# Mutating an antibody against a TNase-like domain-containing protein

The target is a TNase-like domain-containing protein.

Target sequence: MADVIYGIVTEVIDGDTFKVKVYYQSANNKAKYGDNETVRIANIDAPEIPSAAGLRAKVHLENKLKGRNVRLEIQARDTYGRLVCKVRLA

Starting antibody Fv, numbered sequentially along each chain: VH: EVKLEESGGGLVQPGGSMKLSCATSGFDLSKFFMDWVRQSPEKGLEWVAEILTEFYGGATYYAESVKGRFTISRDDSKRRVYLQMNTLRAEDTGIYYCTGLPSKDTYFQYWGQGTLVTVSA VL: DVVMTQTPLSLPVSLGNQASISCRSSQSLLTKNGITYLHWYLQKPGQSPKLLIYKVSNRASGVPDRFSGSGSGTDFTLKISRVEAEDLGVYFCSQALYSPETFGSGTKLEIK

The predicted pose of the binder on its target:
């Protein structure tokens, strides 16, 4: 069973990475998560910013997620300290 | 082995319509942005359209010269990309390549053999 | 749109000699991350374009080391140290920093 948290998306960094302010963590979680986390979307690779394709992807992720509530199913924490997550709008 | 195979080109009169298809294999299409690039003697290589992955809502982008006339689409379950071309003009004549933009990169790494579109009265 | 200007448009060269192709962009391609999204493609006769060099100077898989790329800002160069018959075709530069992505007009490499 993967750990689950809920948060509000505060900043989109690029087409596959965003910051979240965490407001709920499941009591069944195996770990404790911070109030603010950086999320890397699982199984998605976006082109680099500042390239043209990277900016197109970032803009659409902003339109989809910025300011929204999200449910995050955590798969791992990567070597940069980001949470690798499956992401759904809550 | 990655393969992209375009089809559906041919001769069409100005004002006509045509739908191109790109059959893909050897990679997970659902994780790739897909593009059409065309080539003509007068204008060389021209980017035409891009469709993002379904994660990004299948968002589409078009060159100014084709906006409102062309529609790019994808069907990941069938491993296909399409280009619907309406209100064709002589200047749309060229070889149309389906291209793949691999994850994390900004270059057109995979190209099909191309399909010729000729718009002539 | 960013205009990519290549010179020369036609480049006859003897086998074994060096070839040099210039590509200039109408806008600077400098970025804050230090990466320049300038790529080179080769289209051999009767074939589709294939990636040759990416991000100015990186050879794509299977590309011989006689191909090298250099440059910065607005000025870029592709060099072939010893031209072989298989190098025949049209070379295109392209930029992927600004939307829309754009290509140079091409340089046709011809064997004398």
């Amino acid at each position: 069973m993967a750990d689950v948290i809920y948060g509000i998306v505060t900043e989109v960094i690029d087409g596959d990475t965003f910051k979240v302010k965490v407001y709920y963590q499941s009591a069944n979680n195996k770990a404790k998560y911070g109030d603010n986390e950086t999320v890397r979307i699982a199984n998605i690779d976006a082109p680099e910013i500042p390239s043209a394709a990277g900016l197109r992807a970032k803009v659409h992720l902003e339109n989809k997620l910025k300011g929204r509530n999200v449910r995050l199913e955590i798969q791992a924490r990567d070597t940069y300290g980001r949470l690798v997550c499956k992401v759904r709008l809550a | 082995e990655v393969k992209l195979e375009e089809s559906g080109g041919g001769l069409v009169q100005p004002g006509g319509s045509m739908k191109l298809s790109c059959a893909t294999s050897g990679f997970d299409l659902s994780k790739f942005f897909m593009d059409w690039v065309r080539q003509s003697p007068e204008k060389g290589l021209e980017w035409v359209a891009e469709i993002l992955t379904e994660f990004y809502g299948g968002a589409t982008y078009y060159a100014e010269s084709v906006k409102g006339r062309f529609t790019i689409s994808r069907d990941d379950s069938k491993r296909r990309v399409y280009l619907q071309m309406n209100t064709l003009r002589a200047e749309d004549t060229g070889i149309y390549y389906c291209t793949g933009l691999p994850s994390k990169d900004t270059y057109f790494q995979y190209w099909g053999q191309g399909t010729l579109v000729t718009v002539s009265a | 749109d960013v205009v990519m200007t290549q010179t020369p448009l036609s480049l006859p060269v003897s086998l074994g000699n060096q070839a040099s192709i210039s590509c200039r962009s109408s806008q600077s391609l400098l970025t804050k991350n230090g990466i320049t999204y300038l790529h080179w493609y080769l289209q051999k006769p009767g074939q589709s374009p294939k990636l040759l060099i990416y991000k100015v100077s990186n050879r794509a898989s299977g590309v011989p080391d006689r191909f090298s790329g250099s440059g910065s800002g607005t000025d870029f160069t592709l060099k072939i140290s010893r031209v072989e018959a298989e190098d025949l075709g049209v070379y295109f530069c392209s930029q992927a920093l600004y939307s829309p992505e754009t290509f140079g007009s091409g340089t046709k490499l011809e064997i004398k």

All structures and binding effects here are computed rather than measured, and they may be mistaken.

## Step 1: light L97D

What happens when light Leu97, in CDR-L3, becomes aspartate? The design is predicted to bind worse, so the starting antibody remains the baseline. Leucine lies against the target's Pro50 and forms a backbone hydrogen bond with its Ala52. The mutant cannot be placed reliably, leaving its contacts unknown, but a charged group is plausibly a poor partner for proline's nonpolar ring.

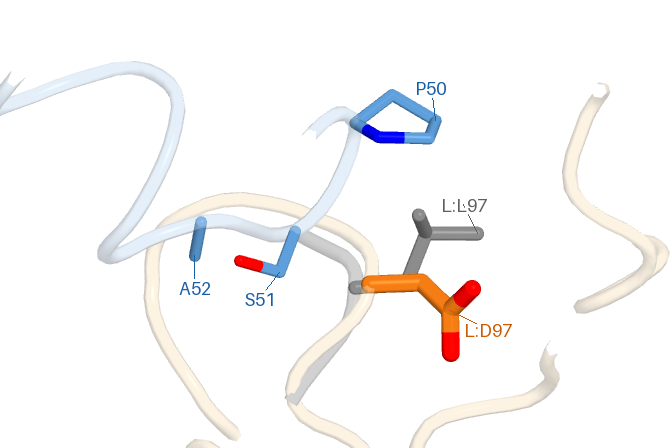
Light L97D with the target's Pro50, Ser51 and Ala52; close-ups show the old side chain in gray, the new one in orange and target residues in blue. In every panel, a dashed line is a polar contact in that particular model; the text goes by what most predictions agree on, which may be fewer bonds.

## Step 2: light A96S

How does serine compare with its CDR-L3 neighbor's original residue, light Ala96? Predicted binding improves, and A96S enters the baseline. Both residues make the same backbone hydrogen bond with the target's Ala52. The differences lie in CDR-H3: heavy Lys104 gains a backbone hydrogen bond with the target's Glu48, while heavy Asp105 comes close to that like charge. The benefit may be indirect, through a small adjustment of the loops.

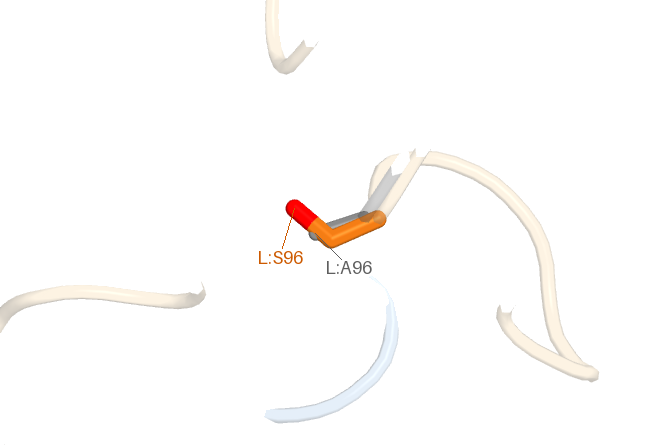
Light A96S, with no target residue close enough to be drawn.

## Step 3: heavy F55Q

What does glutamine do in place of heavy Phe55, in CDR-H2? It is predicted to bind far worse and is dropped. Phenylalanine nestles against the target's Ile41, Ile44 and Leu61, with a backbone hydrogen bond to its Lys64. No dependable structure emerges for the mutant, though a polar amide would probably cover this hydrophobic patch poorly.

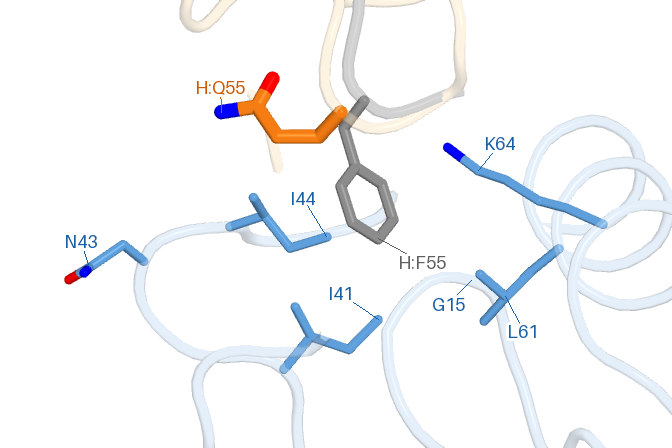
Heavy F55Q with the target's Ile41, Ile44, Leu61 and Lys64.

## Step 4: light S99D

Suppose light Ser99, in CDR-L3, becomes aspartate: how does the design fare? Worse binding is predicted, and serine stays. Its hydrogen bond to the target's Arg56 turns into a salt bridge, which looks attractive in isolation. However, heavy Glu50 and light Glu101 already pair with that arginine, so another acid may add more repulsion and desolvation cost than attraction.

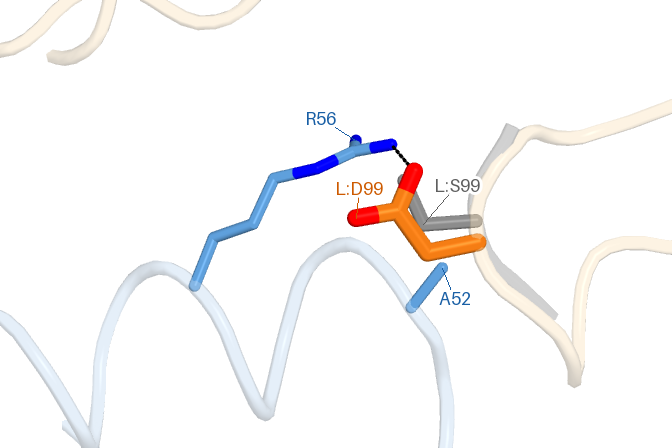
Light S99D with the target's Ala52 and Arg56.

## Step 5: heavy Y56I

What follows from changing heavy Tyr56, in CDR-H2, to isoleucine? The mutant is predicted to bind far worse than the baseline and is set aside. Tyrosine hydrogen-bonds to the backbone of the target's Gly15 and rests against Gly15, Ala57 and His60. Isoleucine offers only a backbone hydrogen bond to His60. Heavy Trp47 also loses contact with the target's Arg56, and heavy Phe55 with its Leu61, suggesting that tyrosine's fit helps seat other residues.

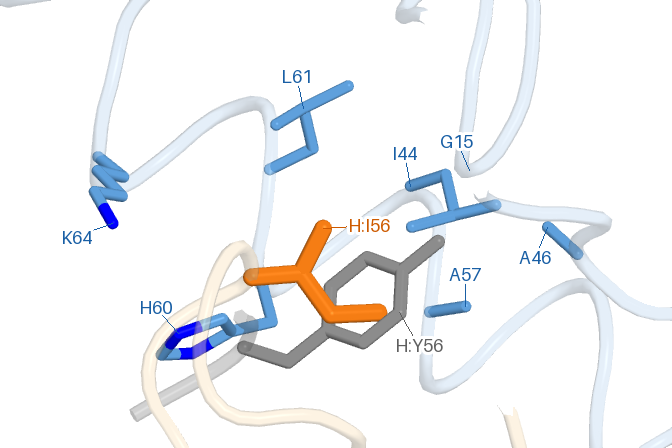
Heavy Y56I with the target's Gly15, Ala57, His60 and Leu61.

## Step 6: heavy L52T

How does threonine serve in place of heavy Leu52, also in CDR-H2? It is predicted to bind worse, so leucine is retained. Leucine only grazes the target's Arg56 and Ala57, and threonine makes no lasting contact. Meanwhile, heavy Trp47 parts from the target's Arg56 and heavy Tyr56 from its His60. Leucine may matter mainly as a well-fitting support for its neighbors.

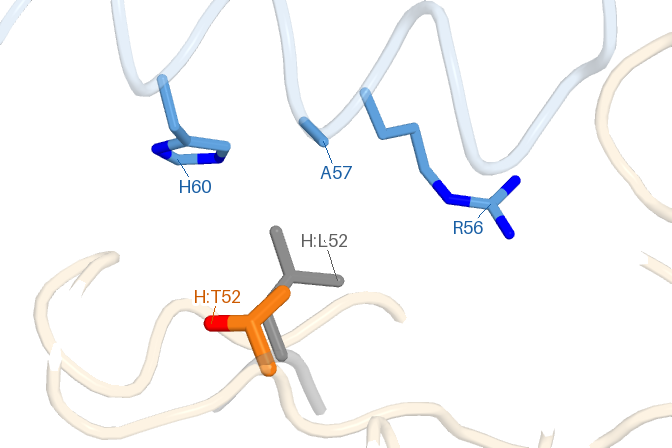
Heavy L52T with the target's Arg56, Ala57 and His60.

## Step 7: light I35K

What is the effect of lysine at light Ile35, in CDR-L1? The design is predicted to bind better, and I35K joins A96S in the baseline. Isoleucine has no consistent contact with the target, whereas the long, positive lysine forms a salt bridge with the target's Glu48. That pairing seems to outweigh the loss of a hydrogen bond from heavy Tyr61 to the backbone of the target's Arg56.

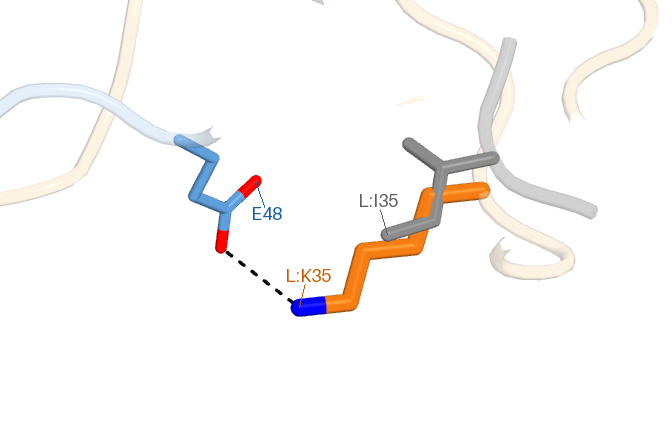
Light I35K with the target's Glu48.

## Step 8: heavy F33L

Where does replacing heavy Phe33, in CDR-H1, with leucine leave the design? Predicted binding is far worse, and the baseline stands. Phenylalanine touches the target's Pro47 and Ala57, but leucine reaches only Pro47. Heavy Tyr61 regains its hydrogen bond to the target's Arg56 backbone without rescuing the design. Spanning this surface apparently takes a broad ring as well as hydrophobicity.

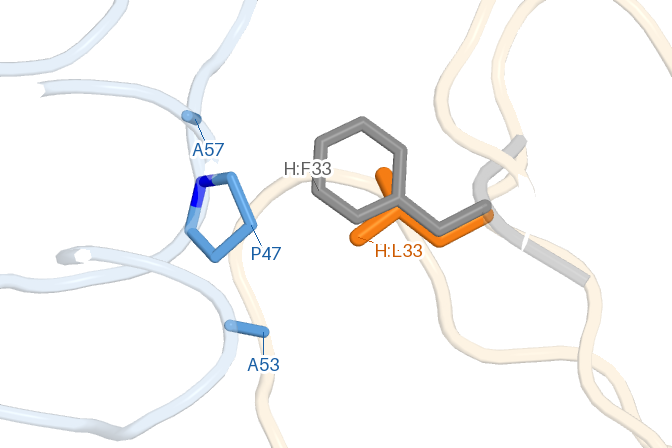
Heavy F33L with the target's Pro47, Ala53 and Ala57.

## Step 9: heavy Y56W

How does tryptophan compare with heavy Tyr56? It is predicted to bind far worse, and tyrosine stays. Tryptophan preserves the hydrogen bond to the target's Gly15 and the contacts with Gly15, Ala57 and His60. It even adds contacts with the target's Ile44 and Ala46 and a backbone hydrogen bond to His60.

Elsewhere, heavy Tyr61 bonds to the target's Arg56 backbone and light Lys35 leans against its Glu48, but heavy Lys104 and Asp105 draw away from Glu48, breaking the Lys104 backbone bond. These contacts do not readily explain so large a decline; the bigger ring may disturb the overall fit.

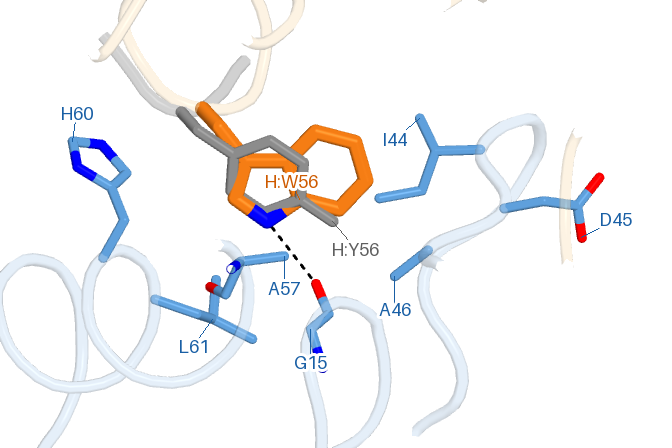
Heavy Y56W with the target's Gly15, Ile44, Ala46, Ala57 and His60.

## Step 10: light L97T

What happens with threonine at light Leu97? The prediction is for worse binding, so the mutation is discarded. The backbone hydrogen bond with the target's Ala52 survives and heavy Tyr61 bonds to its Arg56 backbone, but the contact with its Pro50 disappears. Together with L97D, this suggests that the position needs enough nonpolar bulk to cover the proline.

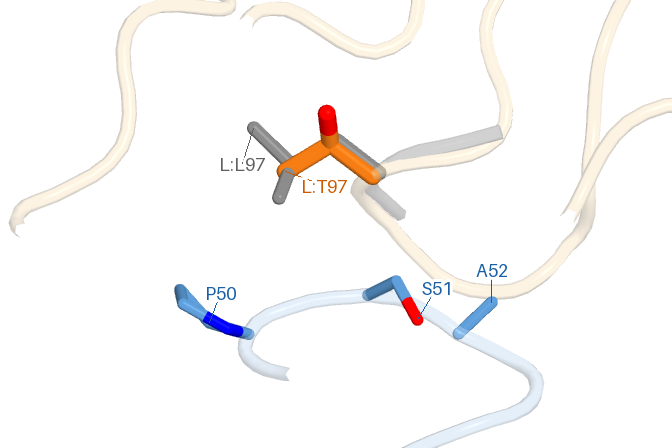
Light L97T with the target's Pro50, Ser51 and Ala52.

## Step 11: heavy L52Y

What does tyrosine bring in place of heavy Leu52? This design is predicted to bind far worse and is not kept. Where leucine brushes the target's Arg56, Ala57 and His60, tyrosine presses against Arg56 and Ala57 and hydrogen-bonds to Arg56 and the Ala53 backbone. Yet heavy Trp47 loses its contact with that arginine, and light Lys35 replaces light Tyr37 in lying against the target's Glu48. Since smaller threonine also fares worse, the space seems suited to leucine's size and nonpolar character.

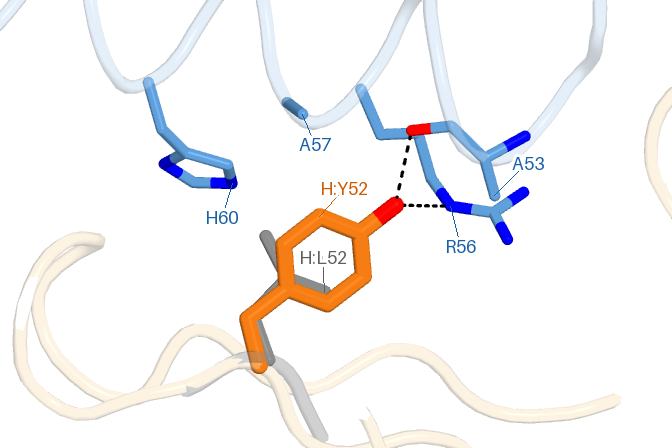
Heavy L52Y with the target's Ala53, Arg56, Ala57 and His60.

## Step 12: heavy Y56N

How does the design respond to asparagine at heavy Tyr56? Far worse binding is predicted, leaving the baseline unchanged. The mutant's position on the target is too uncertain to assign contacts. Asparagine can form hydrogen bonds, but probably lacks the reach and flat surface with which tyrosine meets the target's Gly15, Ala57 and His60.

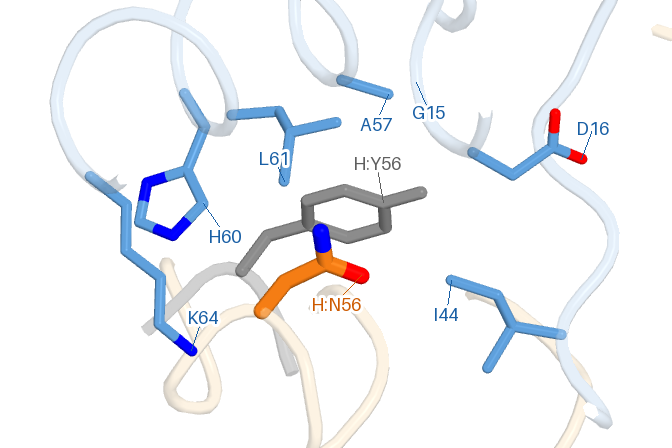
Heavy Y56N with the target's Gly15, Ala57 and His60.

## Step 13: light P100L

What if light Pro100, in CDR-L3, becomes leucine? It is predicted to bind worse, and proline remains. Either residue only skims the target's Arg56. Heavy Phe55 gains contact with the target's Lys64, while light Tyr37 stops resting against its Glu48. These shifts offer no clear explanation, though proline's rigidity may help shape the loop.

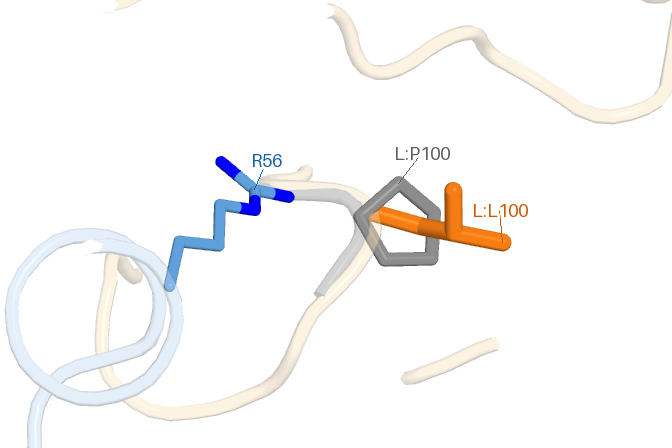
Light P100L with the target's Arg56.

## Step 14: heavy Y56L

What comes of leucine at heavy Tyr56? The mutant is predicted to bind far worse and is left behind. Tyrosine's interactions give way to a backbone hydrogen bond with the target's His60 and contact with its Leu61. Heavy Phe33 and Leu52 pick up the target's Ala46 and His60, respectively, but heavy Trp47 loses its Arg56, and heavy Phe55 slides from its Ile44 and Leu61 toward Val87. With isoleucine, tryptophan and asparagine also faring badly, tyrosine's particular shape and hydroxyl appear to matter together.

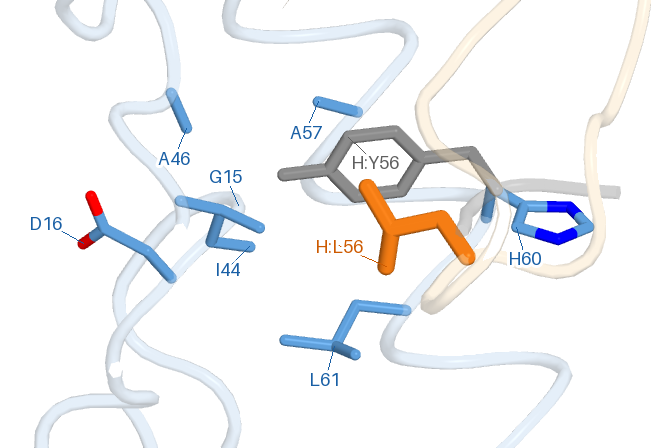
Heavy Y56L with the target's Gly15, Ile44, Ala57, His60 and Leu61.

## Step 15: light Y37Q

How does glutamine perform in place of light Tyr37, in CDR-L1? Better binding is predicted, and Y37Q is added to the baseline. Glutamine keeps the hydrogen bond to the target's Glu48 and the contact with its Ser51, while giving up the ring's packing against Glu48 and Pro50. Light Lys55, in CDR-L2, now settles against Glu48. A slimmer polar side chain may leave more room for the lysines around that acid.

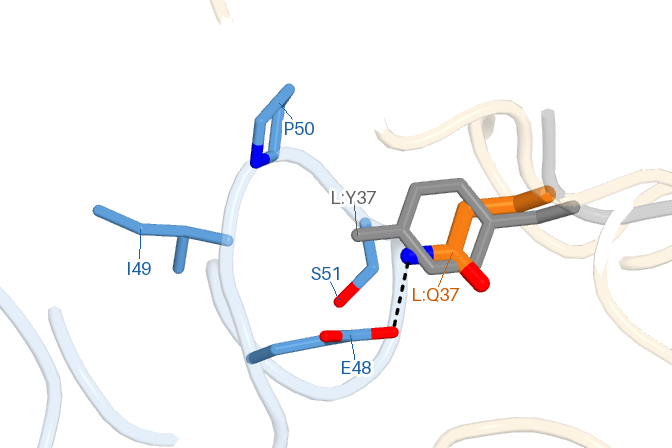
Light Y37Q with the target's Glu48, Pro50 and Ser51.

## Step 16: heavy F55R

What does arginine do at heavy Phe55? It is predicted to bind far worse, so phenylalanine stays. Arginine retains contact with the target's Ile44 but loses Ile41, Leu61 and the backbone bond to Lys64. Heavy Tyr61 lets go of the target's His60, and heavy Leu52 of its Arg56. Heavy Tyr56 gains a backbone bond to His60 and heavy Thr106 touches the target's Pro47, apparently to little benefit. As with glutamine, a polar end seems ill suited to this hydrophobic patch.

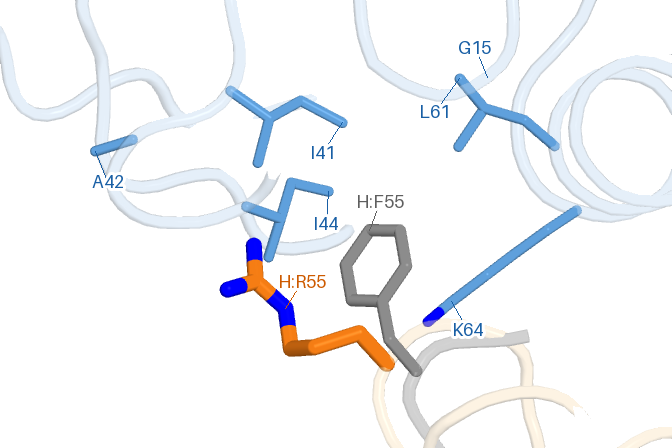
Heavy F55R with the target's Ile41, Ile44, Leu61 and Lys64.

## The resulting design

The best design carries light A96S, I35K and Y37Q, with the heavy chain unchanged. It is predicted to bind far better than the starting antibody, and its interface is modelled with confidence.

Final sequence: VH: EVKLEESGGGLVQPGGSMKLSCATSGFDLSKFFMDWVRQSPEKGLEWVAEILTEFYGGATYYAESVKGRFTISRDDSKRRVYLQMNTLRAEDTGIYYCTGLPSKDTYFQYWGQGTLVTVSA VL: DVVMTQTPLSLPVSLGNQASISCRSSQSLLTKNGKTQLHWYLQKPGQSPKLLIYKVSNRASGVPDRFSGSGSGTDFTLKISRVEAEDLGVYFCSQSLYSPETFGSGTKLEIK

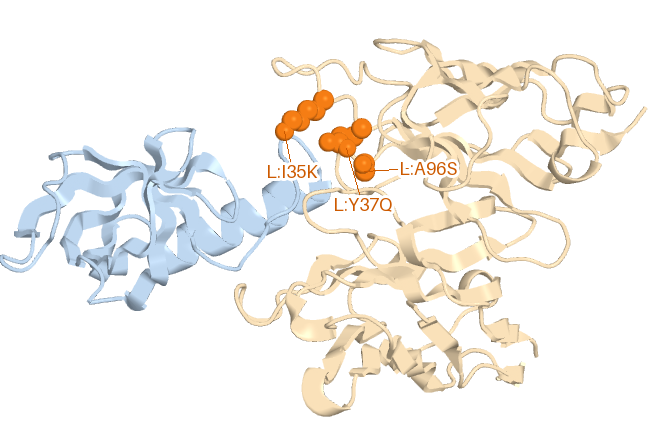
The whole final complex, with the target in pale blue, the antibody in pale orange and side chains that differ from the start as orange spheres.

## What this target wants

The predictions favor keeping the heavy chain's aromatic residues: Phe33 across the target's Pro47 and Ala57, Phe55 on its Ile41, Ile44 and Leu61, and Tyr56 between its Gly15 and His60. Leucine is preferred at heavy 52, beside the target's Arg56, and at light 97, against its Pro50.

Around the target's Glu48, they favor positive and slim polar partners: light Lys35 and Gln37 alongside light Lys55. The target's Arg56 appears well served by heavy Glu50, light Glu101 and neutral light Ser99. Within CDR-L3, serine at light 96 and proline at light 100 are favored, perhaps for their effects on loop shape.

The predictions argue against polar or charged groups on the hydrophobic patches, another acid beside the target's Arg56, and resizing the heavy chain's closely fitted side chains, even when a larger one makes more contacts.